A binder for this site on the DUF6883 domain-containing protein must cover exposed aromatic and aliphatic side chains while accommodating the charged residues around them. Burying hydrocarbon is favorable, but stripping water from a charge is costly unless a polar partner replaces it. All structures and binding effects here come from computation rather than experiment.

Target sequence: MTSPAQFDFAIAKAQYLFSSATKPGVGGDKQKFWREVMGFESPEAIREAILTQISLDLLRSVGQNDYGERYQAIILITRPSGVSWQIRTGWIVLFGEDIARFVTAVPQRFGRQQ

Starting minibinder, 65 residues: SRRERRARLLRRLRELAREKSRIYDDPFAIVVDAFAQAIAETGSPMTEDDHEVFFDVMDEWEAQQ

A model of the two together, with the target as the first chain:
């Protein structure tokens, strides 16, 4: 097994964050968080924000599935208005590769301070 | 005040989340949709303090799983 040496974030994955058209009847899902709560105007902006904050030293292994080793990394993303959110990003390194491929991103509560 | 804003936002978010639970099954979708609406109704920009309200209600809905 090889530790990851680089990131890959397919634009289609950012499009899923911006739109979840594959969930019938669930119109207020991930896109509302990214567009209305976080204030992003495009999938490209989401991808750029995540890639700007991510680094290999933030990755923590959380186990394997049938396809590879899963990692999480917690990053801080600041809204254009100046308000910051802690985001838990999920990545997969497929067996035989050294690339961490983007899977998902969700907000996470700040630490136990107040 | 911040205390009054927090109390009002928390009460409204809980109300809206109950309504949204009739549409969505996923706690994240429920609370996000409710939160976006509750914040819009305040007529003022979101603040860092509003994050705690969001996560408090998220915790409530996740605990019911």

The binder initially engages the target mainly through helices 2 and 3. Its Phe28, Phe35, Phe54 and Phe55 together cover target Phe33, Val37, Trp85 and Pro107, while its Glu52, Asp56 and Asp59 form salt bridges with target Arg109.

## Round 1: Positions 32, 51 and 54

V32E+H51Y+F54H is predicted to diminish binding sharply, so the starting design remains the running best. Originally, binder Val32 in helix 2 touches target Lys32 and Phe33, while His51 and Phe54 in helix 3 both meet target Trp85. The variant has no reliable placement. Added charge and polarity near aromatic surface may be costly, but the three effects cannot be separated.

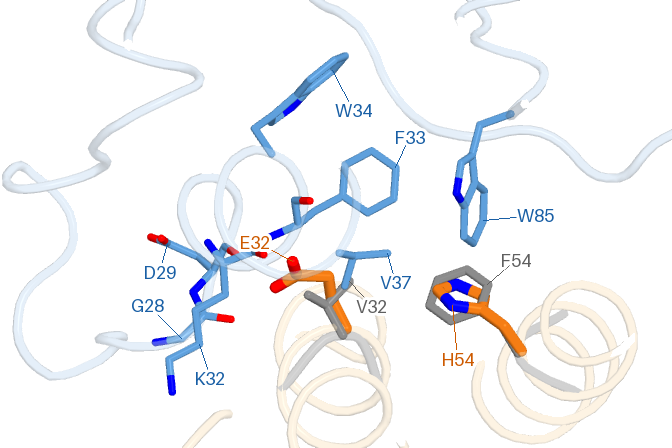
V32E and F54H overlaid on the earlier pose near target Lys32, Phe33 and Trp85, with old side chains gray, new ones orange and target residues blue. Each close-up shows one of several predicted models, with close polar atoms joined by dashes; the description keeps to bonds found in a majority of the models.

## Round 2: Position 25

D25S is expected to help and joins the running best. Neither aspartate nor serine at this binder loop position makes a lasting contact with the target, so contacts do not explain the gain from removing this charge.

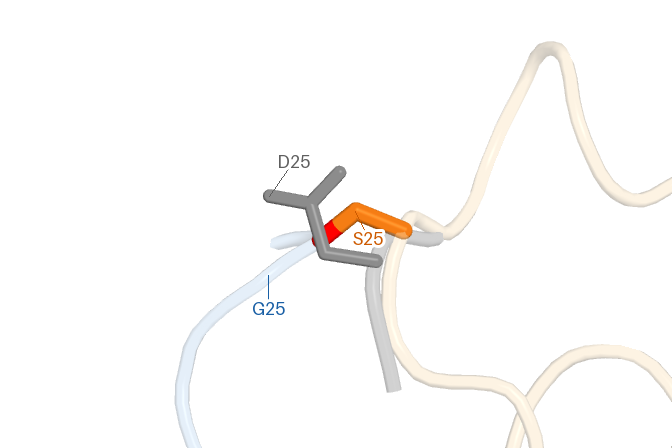
D25S beside target Gly25.

## Round 3: Position 32

With V32S, predicted affinity increases, and the mutation is kept. Serine in helix 2 lies against target Lys32 and Phe33, just as valine does. Elsewhere, binder Ser25 gains a hydrogen bond to the backbone of target Gly25, and binder Phe54 reaches target Phe33. The smaller side chain may let its neighbors settle closer.

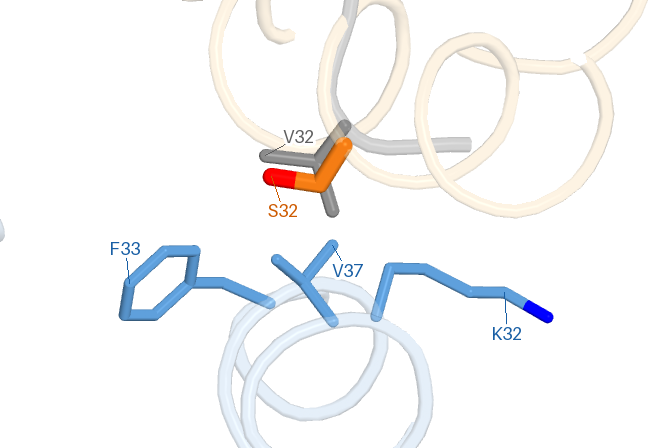
V32S with target Lys32, Phe33 and Val37.

## Round 4: Position 55

F55Y is predicted to destabilize the complex greatly and is discarded. The helix 3 ring still covers target Trp85, Pro107, Gln108 and Arg109. However, a backbone hydrogen bond to Arg109 gives way to a bond with the Gln108 backbone, and binder His51 loses contact with target Phe110. Accommodating the extra hydroxyl may shift the helix unfavorably.

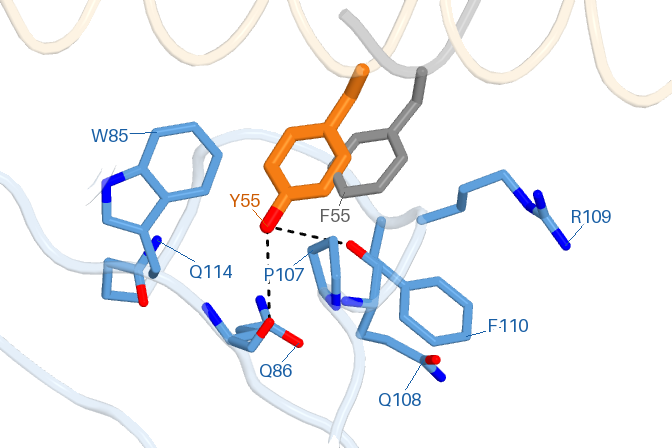
F55Y among target Trp85, Pro107, Gln108, Arg109 and Phe110.

## Round 5: Positions 32, 51 and 55

The S32A+H51Q+F55Q variant is expected to be a much weaker binder and is set aside. It removes a hydroxyl from helix 2 and two helix 3 rings that rest on target Trp85. Lost aromatic packing is a plausible cause, but the new geometry is uncertain and no mutation is isolated here.

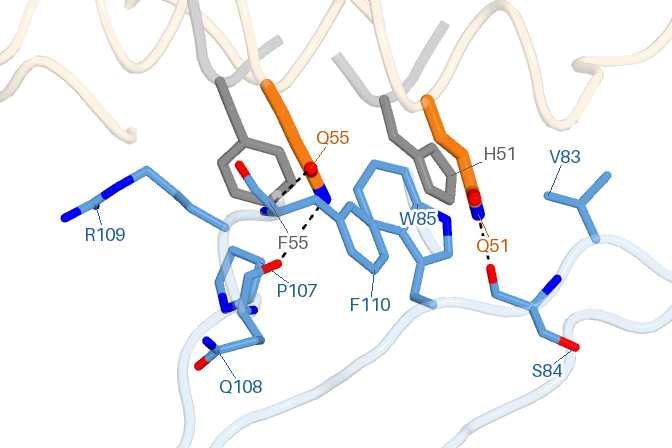
F55Q and H51Q near target Ser84, Trp85, Pro107 and Arg109.

## Round 6: Position 54

Predicted affinity decreases steeply with F54I, leaving the running best unchanged. Binder Phe54 in helix 3 spans target Phe33, Trp85 and Pro107, whereas the isoleucine variant cannot be placed with confidence. Hydrophobicity alone seems insufficient: a branched aliphatic group probably lacks the reach and flat face that this aromatic patch requires.

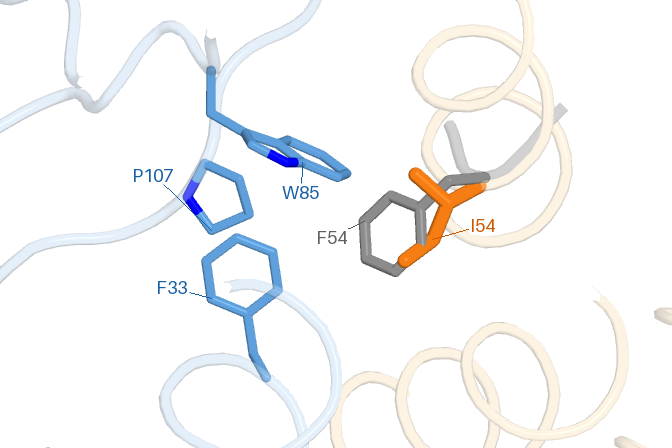
F54I overlaid on the earlier pose, with target Phe33, Trp85 and Pro107.

## Round 7: Positions 26, 33 and 51

D26S+D33S+H51Q is predicted to boost binding, and all three mutations carry forward. In helix 3, Gln51 preserves histidine's hydrogen bond to the backbone of target Ser84 and its packing on Trp85. It picks up target Val83 but gives up Phe110 and the hydrogen bond to Trp85.

Binder position 33 in helix 2 stays against target Lys32, loop position 26 only grazes the target before and after, and binder Ser25 loses its bond to target Gly25. Removing negative charge near target Asp29 may ease repulsion, although the credit belongs to the combination.

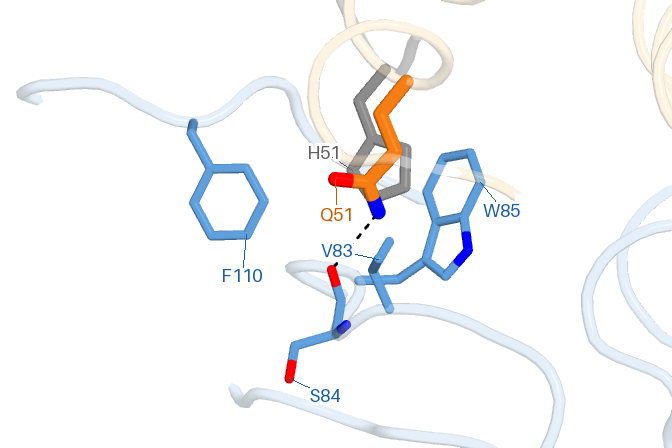
H51Q with target Val83, Ser84, Trp85 and Phe110.

## Round 8: Position 36

A36L is expected to hurt considerably and is not kept. Both side chains touch target Glu36 from helix 2, but with leucine, binder Gln51 loses contact with target Val83. Extra hydrocarbon offers little to a carboxylate, and its bulk may pry open another part of the interface.

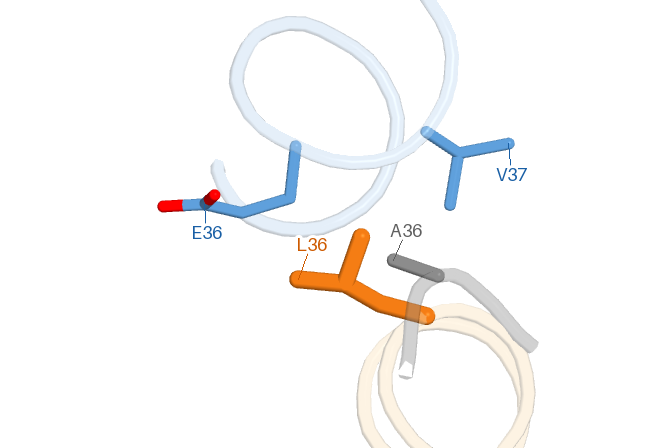
A36L beside target Glu36 and Val37.

## Round 9: Positions 33, 46 and 47

S33Q+M46I+T47L is predicted to diminish binding, so the running best stands. Gln33 in helix 2 adds a hydrogen bond to the backbone of target Asp29. In the binder loop, Ile46 retains target Trp85 but loses methionine's contact with Val83, which position 47 still only brushes.

Contacts around target Lys32 also rearrange: binder Ala36 gains it, Ser32 loses it, and Tyr24 trades its hydrogen bond and packing there for contact with target Asp29. Together, the losses apparently outweigh the gains.

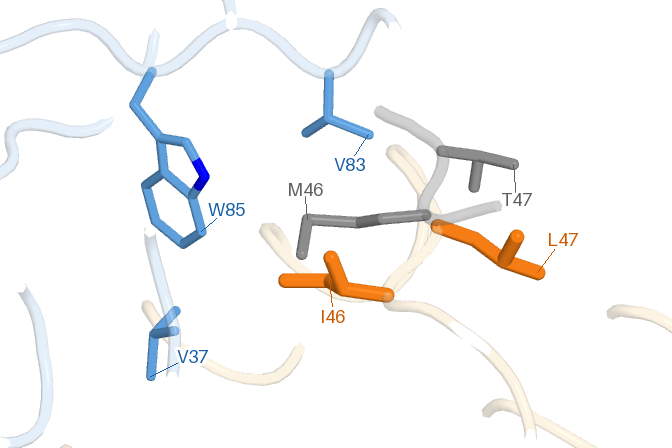
M46I and T47L near target Val37, Val83 and Trp85.

## Round 10: Position 52

E52N leaves predicted affinity about the same, and Glu52 stays. Its salt bridge from helix 3 to target Arg109 becomes a glancing contact. That bridge may be worth little because binder Asp56 and Asp59 already pair with the same arginine.

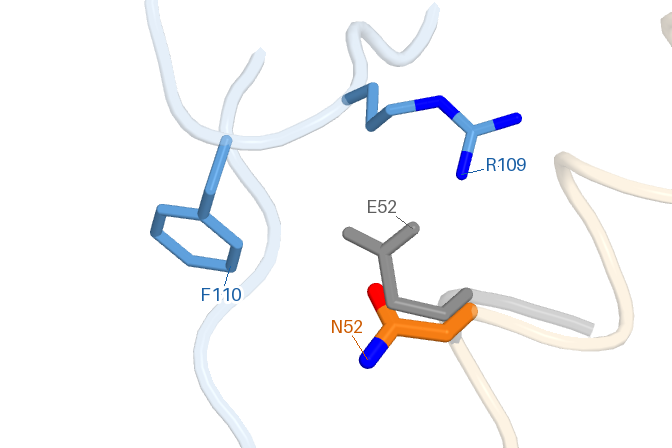
E52N with target Arg109 and Phe110.

## Round 11: Position 55

F55Q alone is predicted to destabilize the complex severely and is rejected. Glutamine in helix 3 still touches target Arg109 but loses the backbone hydrogen bond to it, along with packing on Trp85, Pro107 and Gln108. Binder Gln51 also parts from target Val83. A flexible amide seems unable to replace the broad nonpolar face of the ring.

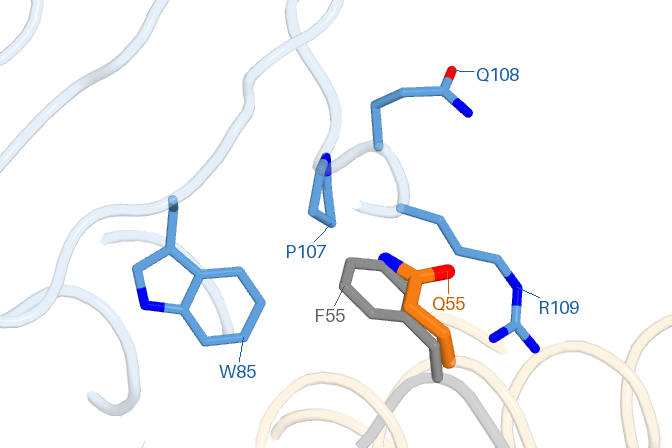
F55Q among target Trp85, Pro107, Gln108 and Arg109.

## Round 12: Positions 48, 54 and 55

With E48G+F54K+F55L, predicted affinity decreases greatly, and none of these helix 3 mutations is retained. Binder Glu48 has no persistent partner in the running best, but the two phenylalanines share target Trp85. No dependable arrangement emerges for the variant. A charge on the aromatic patch, reduced packing and a helix-loosening glycine could each contribute.

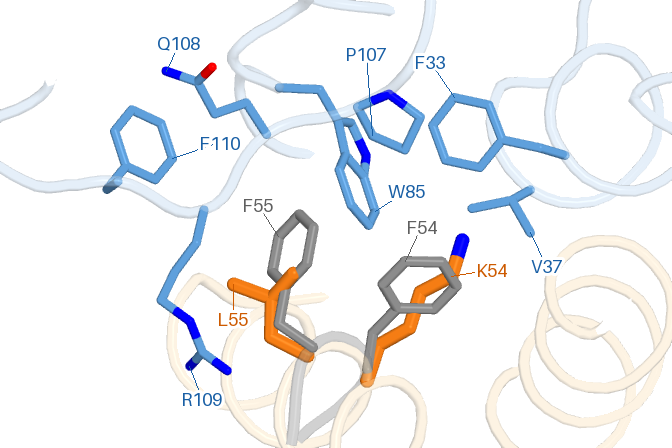
F55L and F54K overlaid on the earlier pose, near target Phe33, Trp85 and Pro107.

## Round 13: Positions 35, 54 and 55

F35V+F54Y+F55N is expected to give a far weaker binder and is dropped. Binder Phe35 in helix 2 normally covers target Val37 and Trp85, so all three mutations alter rings around that tryptophan. They probably disrupt a shared hydrophobic cluster, though the variant's position is unresolved and individual blame cannot be assigned.

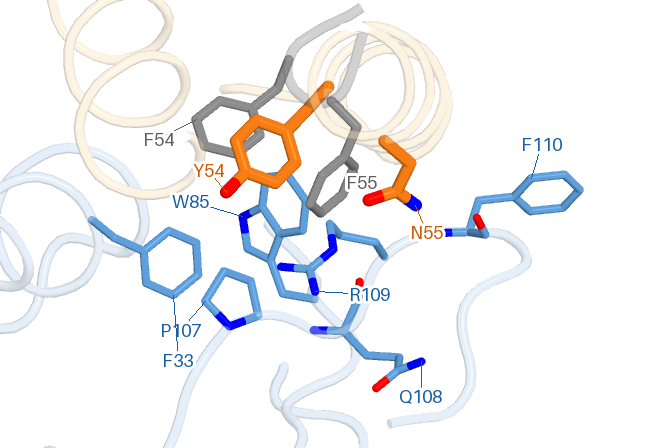
F55N and F54Y with target Phe33, Trp85, Pro107 and Arg109.

## Round 14: Position 37

Q37E is expected to be roughly neutral and is not adopted. Neither residue at this helix 2 position holds a contact with the target, so the added charge presumably remains comfortable in water.

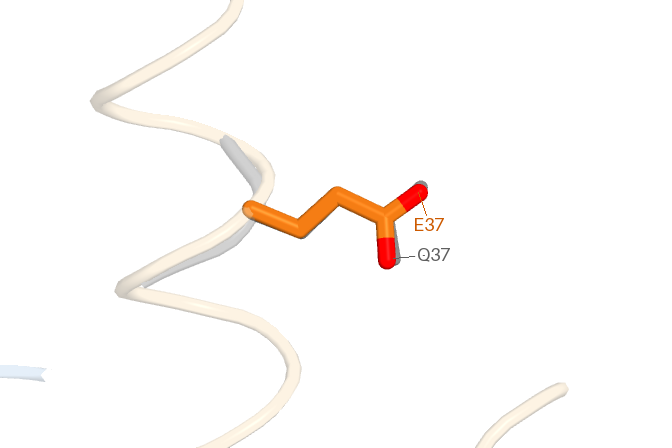
Q37E, with no target residue near enough to draw.

## Round 15: Position 52

Predicted binding is essentially unchanged by E52V, and the running best keeps glutamate. Valine in helix 3 gives up the salt bridge and only skims target Arg109. Since both asparagine and valine are tolerated, this particular ion pair appears dispensable.

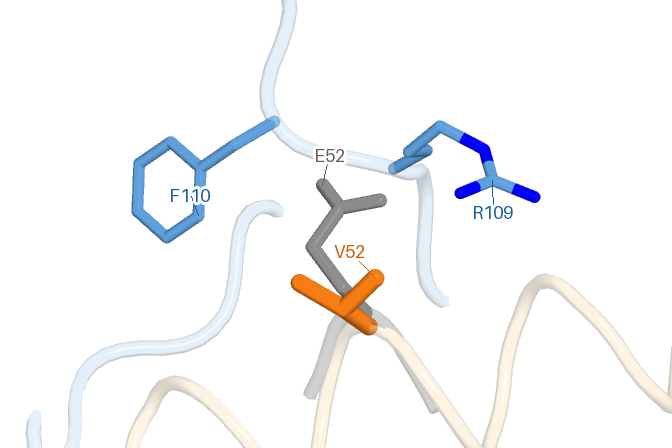
E52V beside target Arg109 and Phe110.

## Round 16: Positions 28, 32 and 51

F28N+S32D+Q51N is predicted to diminish binding drastically and is discarded. In helix 2, it removes the ring lying on target Lys30, Phe33 and Pro107 and introduces a carboxylate beside Phe33. In helix 3, it shortens the amide that reaches the backbone of target Ser84. Any of these could matter, and there is no trustworthy model of the new contacts.

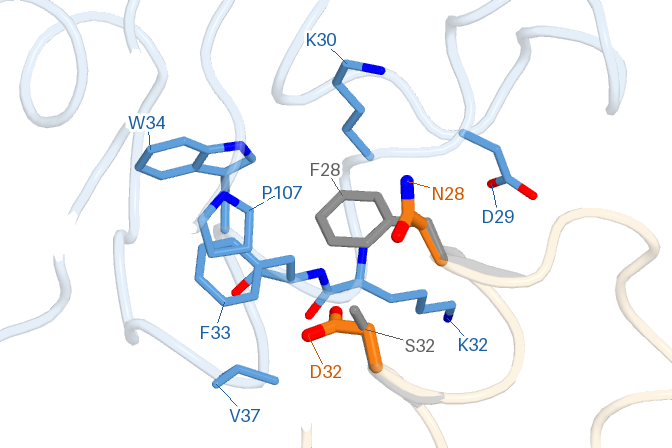
F28N and S32D overlaid on the earlier pose, near target Lys30, Lys32, Phe33 and Pro107.

## Round 17: Positions 45, 54 and 55

P45S+F54V+F55Q is expected to hurt badly, so the running best holds. Binder Pro45 sits in a loop without a steady partner, while both helix 3 rings lie on target Trp85. How the variant would dock is unclear. F55Q already carries a large predicted penalty alone, which could account for this result without revealing what the other two do.

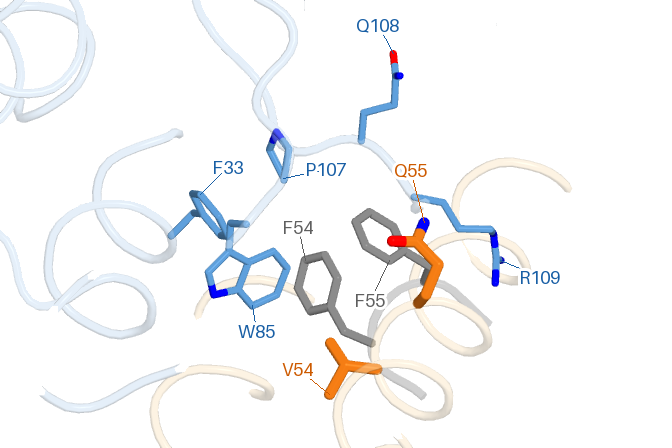
F55Q and F54V overlaid on the earlier pose, with target Phe33, Trp85 and Arg109.

## Round 18: Position 24

Y24W makes no appreciable difference to predicted affinity, and tyrosine is retained. In this binder loop, tryptophan keeps the packing against target Lys32 but loses the hydrogen bond to it. Either ring may cover the lysine's hydrocarbon stem adequately, with the bond adding little.

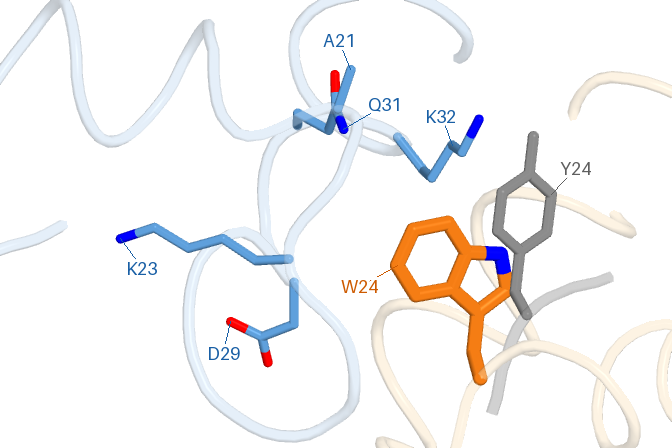
Y24W near target Lys23, Asp29 and Lys32.

## What the predictions favor

The overall best design comes from round 7 and carries D25S+D26S+V32S+D33S+H51Q. It is expected to be a much stronger binder than the start, and its interface is modelled with confidence.

Final sequence: SRRERRARLLRRLRELAREKSRIYSSPFAIVSSAFAQAIAETGSPMTEDDQEVFFDVMDEWEAQQ

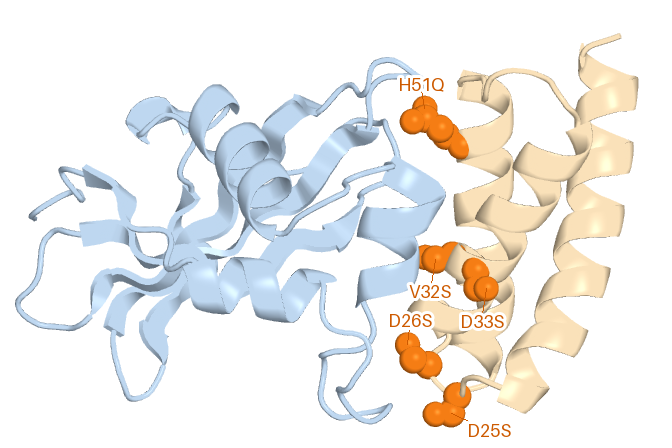
The final complex, with the target pale blue, the binder pale orange and side chains that differ from the start as orange spheres.

The predictions favor an aromatic core over target Phe33, Trp85 and Pro107. The evidence is clearest for binder Phe54 and Phe55, where every single replacement tried is heavily penalized, even tyrosine at 55. Binder Phe28, Phe35 and Met46 extend the nonpolar surface, although they are changed only in combinations.

Around that core, the favored binder residues are small or neutral: serine at 25 and 32, alanine rather than leucine at 36, and, as a group, serines at 26 and 33 with a glutamine at 51 that reaches the backbone of target Ser84. Binder Asp56 and Asp59 pair with target Arg109 but remain untested, while positions 24, 37 and 52 tolerate the substitutions tried. Above all, the predictions argue against reshaping the central rings, making them polar, or adding bulk opposite target Glu36.